# Changes to a minibinder against an HTH arsR-type domain-containing protein

The target was an HTH arsR-type domain-containing protein.

Target sequence: MRAVQAAKIFAAMASEPRLKILAYLSKSTMTAGEIAERFDMAKPSLSKHLSILENAGLISSVKKGKFIHYSIVEEHIVNSLDGYLQEVCPTRKPLREESAAKAKSDVED

Starting binder sequence: DNMFDTLAEAFASAVRIIELIEQGDKEEAKELIKQLQERLKELEKEMENEILKKIIKPILKILDELA

Folding the sequences together gives this model.
């Protein structure tokens, strides 16, 4: 469940062009045209990379006027990885929710 | 920069690590985790981009917990 989401995020970032796109977007929002100018990349290839990044939740798009602006979504990466860690590594589970679930199980039996 | 290629390879390794953990192959995952930790620590030192550093730090934390 969380593993699929985490793997999708890492797979989206396992690409030099997509990491460069993220690096540019970390400094400002940009349109697809602005991004394309920086990469010397054909627009169909850029559109594919942007789609992959957006599908992974790493960027978002907003229509501002007549153009679509892309922004990095920093919190999704951290939140998704933290969620995966909570499922996989019990030593990272200081959360009361997991402790409460264990206490519930003890009470049941 | 060649740093982006190296980072992309690191994230590909992270996908493999998740796959191994999910398959129950934790011993193989530990070997990749150690390799990835070393690579990411070097990249974090050299990385100028603040956002990419913000991405690397939680990954290192996760790897440290999984090791």
């Amino acid at each position: 469940m969380r593993a699929v989401q985490a793997a999708k995020i890492f797979a989206a970032m396992a690409s030099e062009p997509r990491l460069k796109i993220l690096a540019y977007l970390s400094k400002s929002t940009m349109t697809a045209g602005e991004i394309a100018e920086r990469f010397d990349m054909a627009k169909p290839s850029l559109s594919k990379h942007l789609s992959i990044l957006e599908n992974a939740g790493l960027i978002s798009s907003v229509k501002k006027g007549k153009f679509i602006h892309y922004s990095i979504v920093e919190e999704h990466i951290v939140n998704s990885l933290d969620g995966y860690l909570q499922e996989v590594c019990p030593t990272r589970k200081p959360l009361r929710e997991e402790s409460a679930a264990k206490a519930k199980s003890d009470v049941e039996d | 920069d060649n740093m982006f290629d190296t980072l992309a390879e690191a994230f590909a390794s992270a996908v493999r690590i998740i796959e191994l953990i999910e398959q129950g192959d934790k011993e193989e995952a530990k070997e990749l985790i150690k390799q990835l930790q070393e690579r990411l620590k070097e990249l974090e030192k050299e990385m100028e981009n603040e956002i990419l550093k913000k991405i690397i730090k939680p990954i290192l934390k996760i790897l440290d917990e999984l090791a």

All structures were modelled, so every effect on binding described here is a prediction rather than a measurement.

1. The first candidate, Ile21Gly, removed a helix 1 side chain that only grazed the target's Tyr84. Predicted affinity turned out lower, and the parent sequence was kept. Gly21 made no steady contact, and binder Glu22 lost its hydrogen bond to Tyr84. Glycine may have loosened the helix.

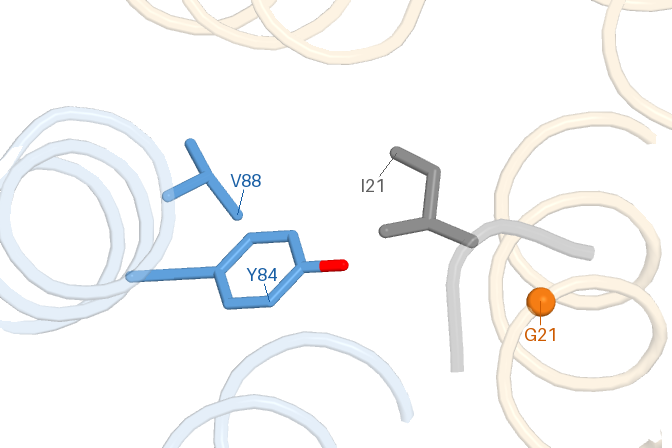
Ile21Gly near target Tyr84 and Val88, with the old side chain gray, the new residue orange and target residues blue. Each close-up shows one of several predicted models, with close polar atoms joined by dashes; the text counts only contacts that most of the models share.

2. Ile18Glu put a charge where isoleucine had nestled among target Ala3, Ala6, Ala7, Phe10 and Tyr84. Against the parent sequence, it ranked lower for predicted binding and was dropped. Glu18 hydrogen-bonded to Tyr84 and formed a salt bridge with target Arg92, but left the alanines and Phe10. The polar contacts apparently could not repay the lost hydrophobic packing.

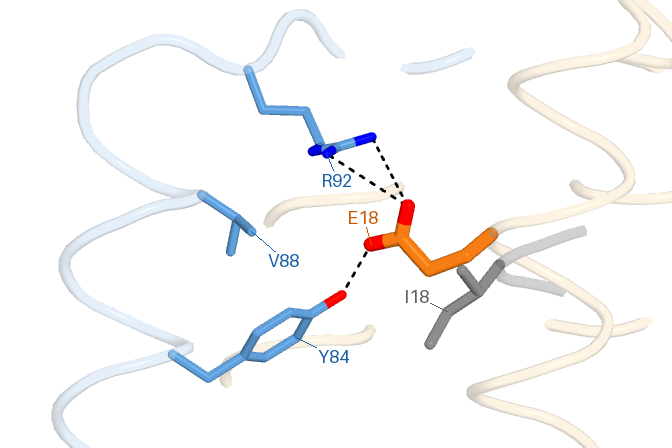
Ile18Glu with target Tyr84, Val88 and Arg92, the old binder superposed on the new pose.

3. Phe11Tyr+Ile51Gly+Ile62Asp altered residues lying against target Phe10, Met13, Ala14 and Leu19 (position 11), Ser26 and Glu74 (51), and Leu81 and Leu85 (62). The candidate was predicted to be a far weaker binder and was discarded. It could not be placed reliably on the target. Aspartate facing leucines and glycine within a helix were both plausible causes, but neither was tested alone.

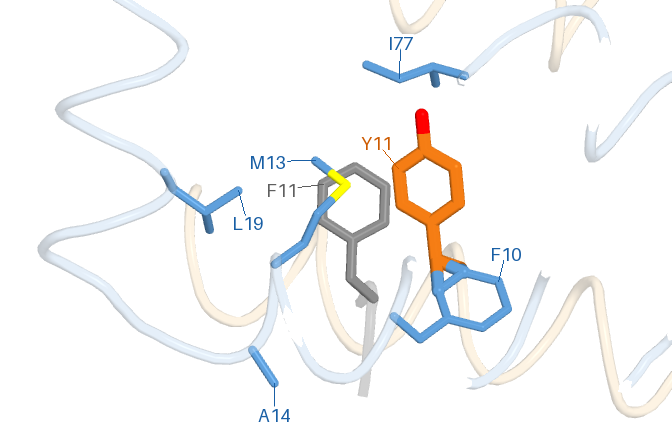
Phe11Tyr with target Phe10, Met13, Ala14 and Leu19.

4. Phe4His replaced a helix 1 ring resting on target Glu16, Leu19, Lys20 and Ala23. Computed affinity came out essentially unchanged, and Phe4 stayed. Histidine kept only Leu19 and Lys20, but binder Asp5 no longer sat close to the like-charged Glu16, which may have offset the loss.

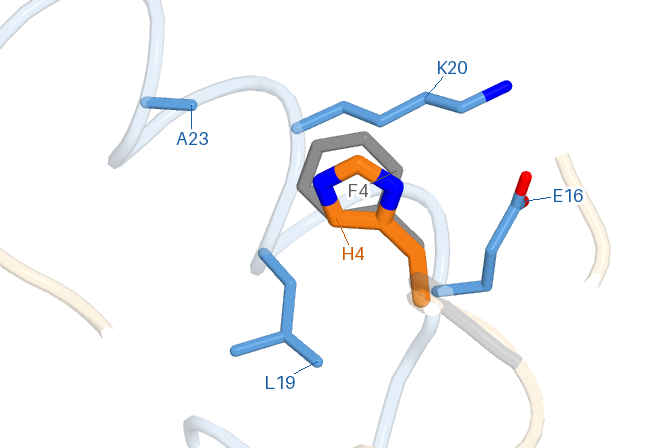
Phe4His with target Glu16, Leu19, Lys20 and Ala23.

5. In Ala8Tyr+Phe11Pro+Glu65Tyr, the alanine had touched target Ala14 and Ser15, the phenylalanine the patch around Met13, and the glutamate Leu85 and, through a salt bridge, Arg92. This candidate ranked far below the parent sequence for predicted binding and was set aside. No trustworthy pose emerged. Proline could have disrupted helix 1, or Tyr8 crowded a close approach, but their effects could not be separated.

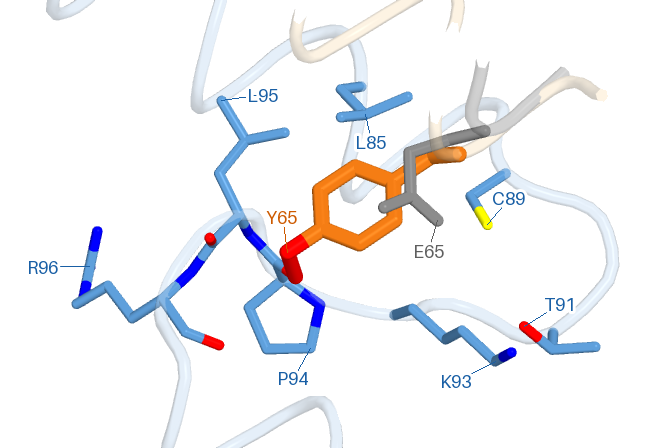
Glu65Tyr with target Leu85, Cys89 and nearby residues.

6. Ala12Thr+Ile62Val+Glu65His changed an alanine that brushed target Ala14, an isoleucine on Leu81 and Leu85, and the glutamate paired with Arg92. The candidate was modelled as an about equally effective binder and was not adopted. Thr12 remained marginal, Val62 kept only Leu81, and His65 lay against Leu85 and Arg92 without the salt bridge, suggesting that the charge pair mattered little.

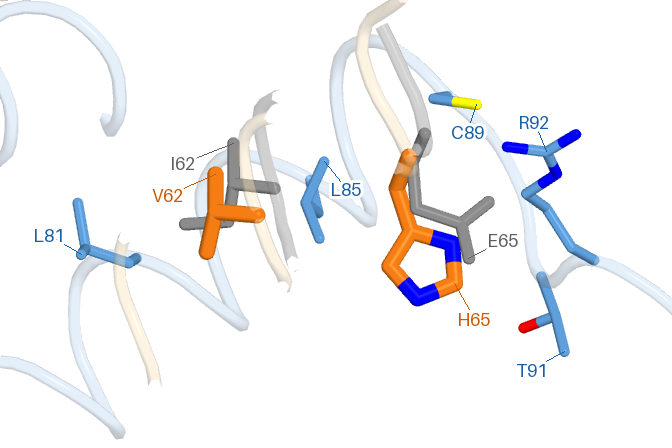
Glu65His and Ile62Val with target Leu81, Leu85 and Arg92.

7. Glu22Tyr replaced a helix 1 residue that touched target Ala3 and hydrogen-bonded to Tyr84. Predicted affinity was about the same, so the parent sequence stood. Tyr22 moved onto target Met1, while helix 3 gained contacts with Leu81, Tyr84 and Leu85, perhaps an even trade.

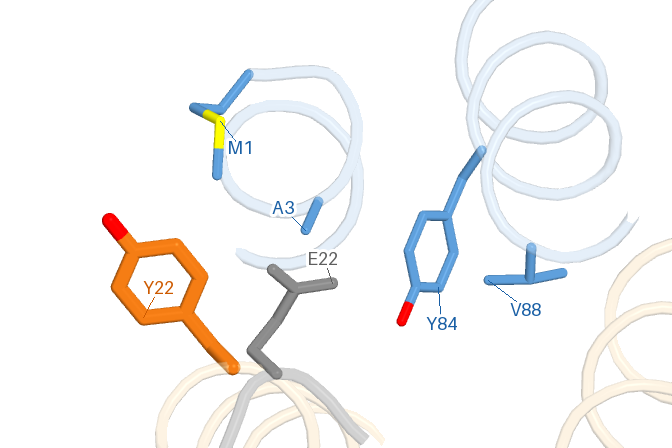
Glu22Tyr with target Met1, Ala3 and Tyr84.

8. Glu22Gln neutralized that same neighbour of target Ala3 and Tyr84. It ranked level with the parent sequence for computed binding and was not kept. Gln22 held Ala3 without the hydrogen bond, so neither that bond nor the charge seemed essential.

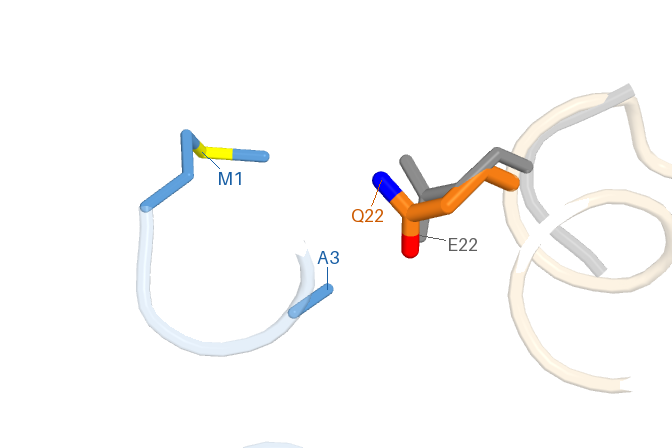
Glu22Gln with target Met1 and Ala3, the old binder superposed on the new pose.

9. Ile51Phe enlarged a residue early in helix 3 that leaned on target Ser26 and Glu74. The candidate was a stronger predicted binder and became the parent sequence. The ring also reached target Met13, Ile72 and Ile77, while binder Pro58 and Ile62 picked up target Leu81 and Tyr84, respectively. Filling this hydrophobic recess, or the accompanying adjustment of helix 3, probably helped in this sequence.

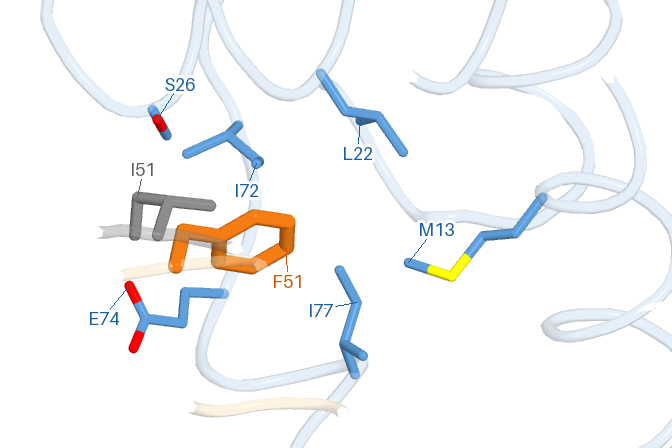
Ile51Phe with target Met13, Ser26, Ile72, Glu74 and Ile77.

10. Next came Ile21Lys+Ile59Ala+Glu65Ala. In the new parent sequence, Ile21 had no steady contact, Ile59 touched target Phe10, and Glu65 lay along target Leu85, Val88 and Cys89. Predicted affinity turned out higher, and all three changes were carried forward. Lys21 stayed off the target, Ala59 kept Phe10, Ala65 kept Val88, and binder Leu66 gained target Tyr84. Smaller side chains may have let helix 3 settle better, though no single change could be credited.

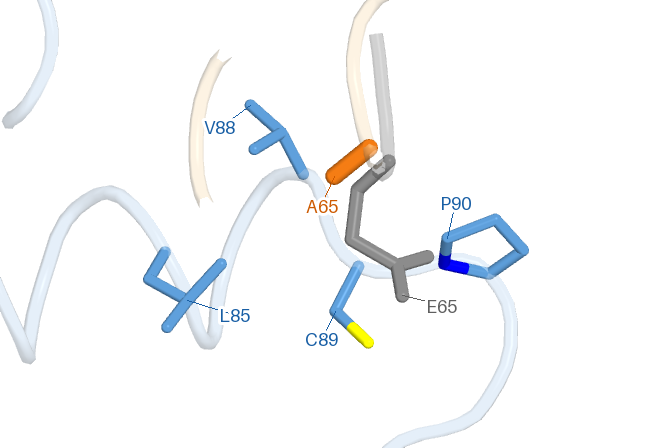
Glu65Ala with target Leu85, Val88, Cys89 and Pro90.

11. Leu7Thr shortened a helix 1 side chain touching target Leu19. It ranked about equally with the parent sequence for modelled binding, and Leu7 was retained. Thr7 still reached Leu19. Binder Asn49 lost its hydrogen bonds to target Ser26 and the Ala23 backbone, which suggested that these loop contacts were dispensable.

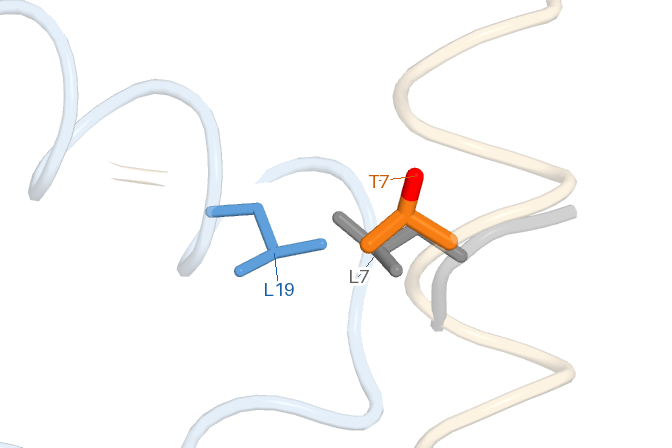
Leu7Thr with target Leu19.

12. Pro58Leu replaced a proline in the middle of helix 3, against target Leu81. This was predicted to be a stronger binder and became the parent sequence. Leu58 spanned target Val78 and Leu81, binder Ile55 shifted from target Ile77 to Leu81, and binder Asp1 gained a backbone hydrogen bond to target Glu16. Broader nonpolar coverage and a more regular helix were both likely contributors.

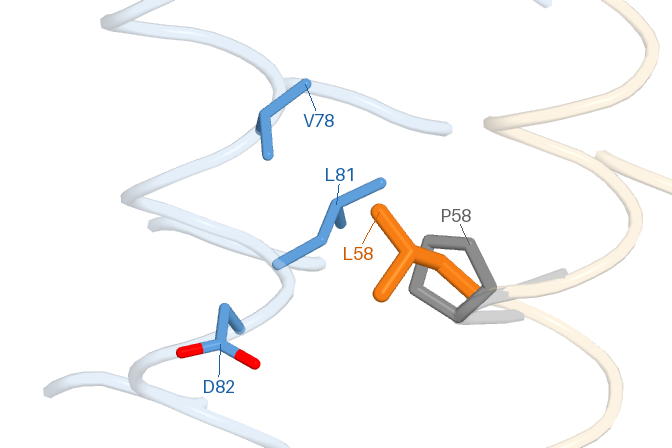
Pro58Leu with target Val78, Leu81 and Asp82.

13. Asp5Gly+Ala8Gly+Leu43Ile changed an aspartate beside target Glu16, an alanine on Ala14 and Ser15, and a helix 2 leucine off the interface. Expected affinity was little changed, and the parent sequence remained. Both glycines only skimmed the target, and Ile43 stayed clear of it. Relief of charge repulsion may have balanced the lost packing.

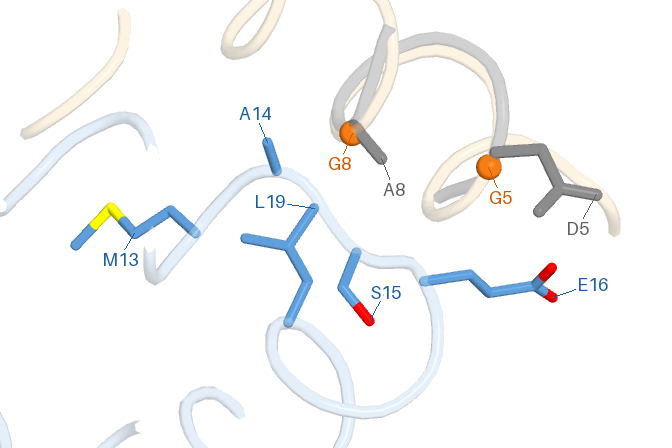
Ala8Gly and Asp5Gly with target Ala14, Ser15 and Glu16.

14. Asp5Glu+Phe11Tyr+Phe51Val altered the acid near target Glu16 and the rings on the target's Phe10 patch and Ile72 recess. The candidate ranked alongside the parent sequence for predicted binding and was not adopted. Glu5 still faced a like charge, Tyr11 preserved the phenylalanine's contacts, and Val51 kept only target Ser26 and Glu74. Binder Ile55 regained target Ile77, possibly compensating. Tyr11 alone thus seemed unlikely to explain candidate 3.

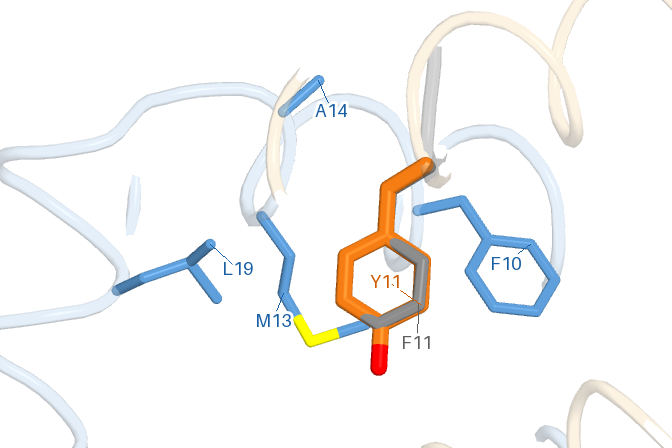
Phe11Tyr with target Phe10, Met13, Ala14 and Leu19.

15. In Asp1Arg+Val15Leu+Phe51Ser, the aspartate had bonded to target Glu16, the valine had covered Ala7, Phe10 and Ala11, and the ring had filled the recess. The candidate was computed to bind about as well, leaving the parent sequence in place. Arg1 made no steady contact and Leu15 lost Phe10. New hydrogen bonds, from binder Ser51 to target Glu74 and binder Asn2 to Glu16, may have made up for the missing packing.

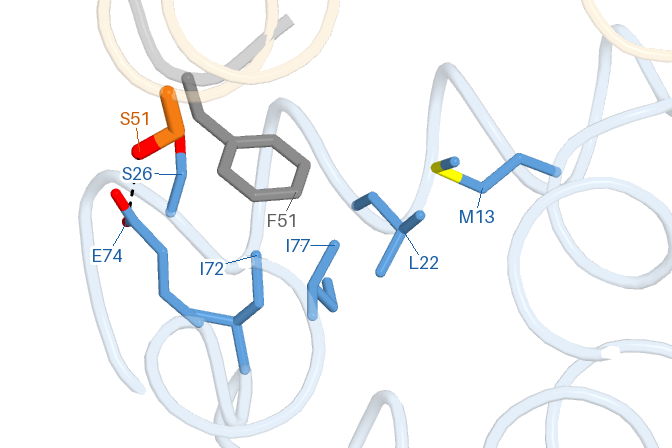
Phe51Ser with target Met13, Ser26, Ile72, Glu74 and Ile77.

16. Leu58Met exchanged the residue on target Val78 and Leu81 for a more flexible one. Predicted affinity hardly moved, and Leu58 stayed. Methionine kept both partners and added target Asp82, consistent with either helix-friendly hydrophobic residue serving here.

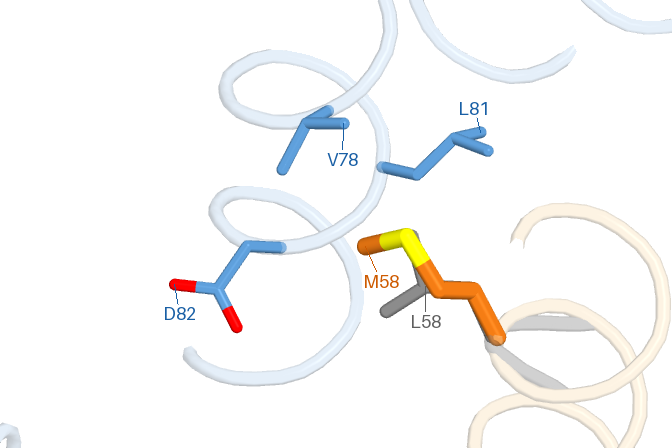
Leu58Met with target Val78, Leu81 and Asp82.

17. Phe51Leu removed the ring lying among target Met13, Ser26, Ile72, Glu74 and Ile77. It ranked about equally with the parent sequence for predicted binding and was not kept. Leu51 lost Met13 and Ile77, but binder Ile55 took up the latter. With helix 3 remodelled, the ring appeared unnecessary.

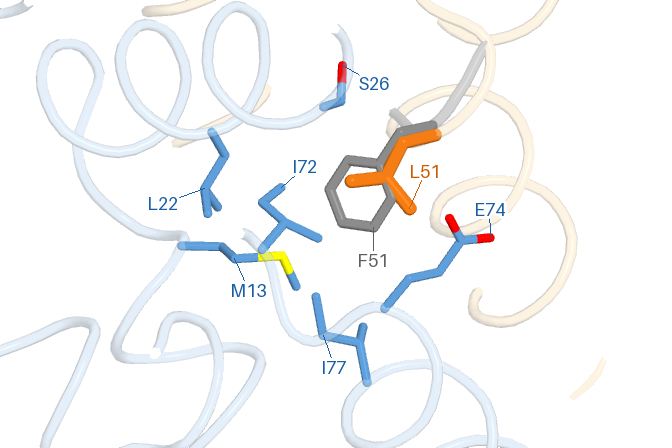
Phe51Leu with target Met13, Ser26, Ile72, Glu74 and Ile77.

The best design overall was candidate 12, carrying Ile21Lys+Ile51Phe+Pro58Leu+Ile59Ala+Glu65Ala. It ranked far above the start for predicted binding, with a confidently modelled interface.

Final binder sequence: DNMFDTLAEAFASAVRIIELKEQGDKEEAKELIKQLQERLKELEKEMENEFLKKIIKLALKILDALA

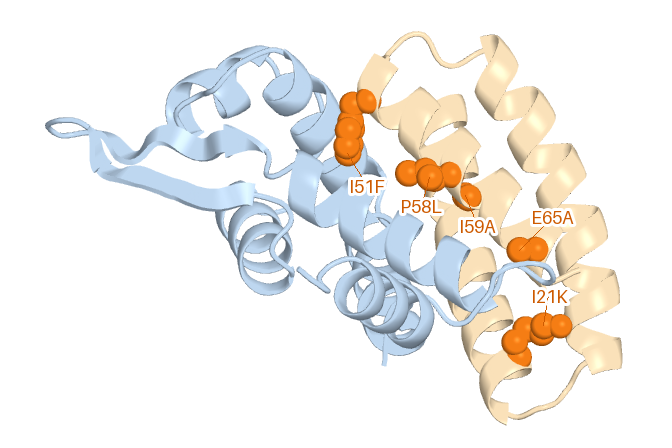
The final complex, with the target pale blue, the binder pale orange and side chains that differ from the start as orange spheres.

Against this target, the predictions favored a largely hydrophobic face built from helices 1 and 3. On helix 1, that meant an aromatic residue at 11 against target Phe10, Met13 and Leu19, and a nonpolar Ile18 among the target's alanines, Phe10 and Tyr84. On helix 3, they favored leucine or methionine over proline at 58, with Ile62 and Leu66 covering the target from Leu81 to Val88. Phenylalanine improved on isoleucine at 51, although smaller residues were later tolerated. Alanines at 59 and 65 were favored as a set with Lys21.

The polar contacts of binder positions 22, 49 and 65 looked expendable. The predictions argued against glutamate at 18 and glycine at 21 and, less certainly because the changes came in groups, against proline at 11, a bulky residue at 8, glycine at 51 and aspartate at 62.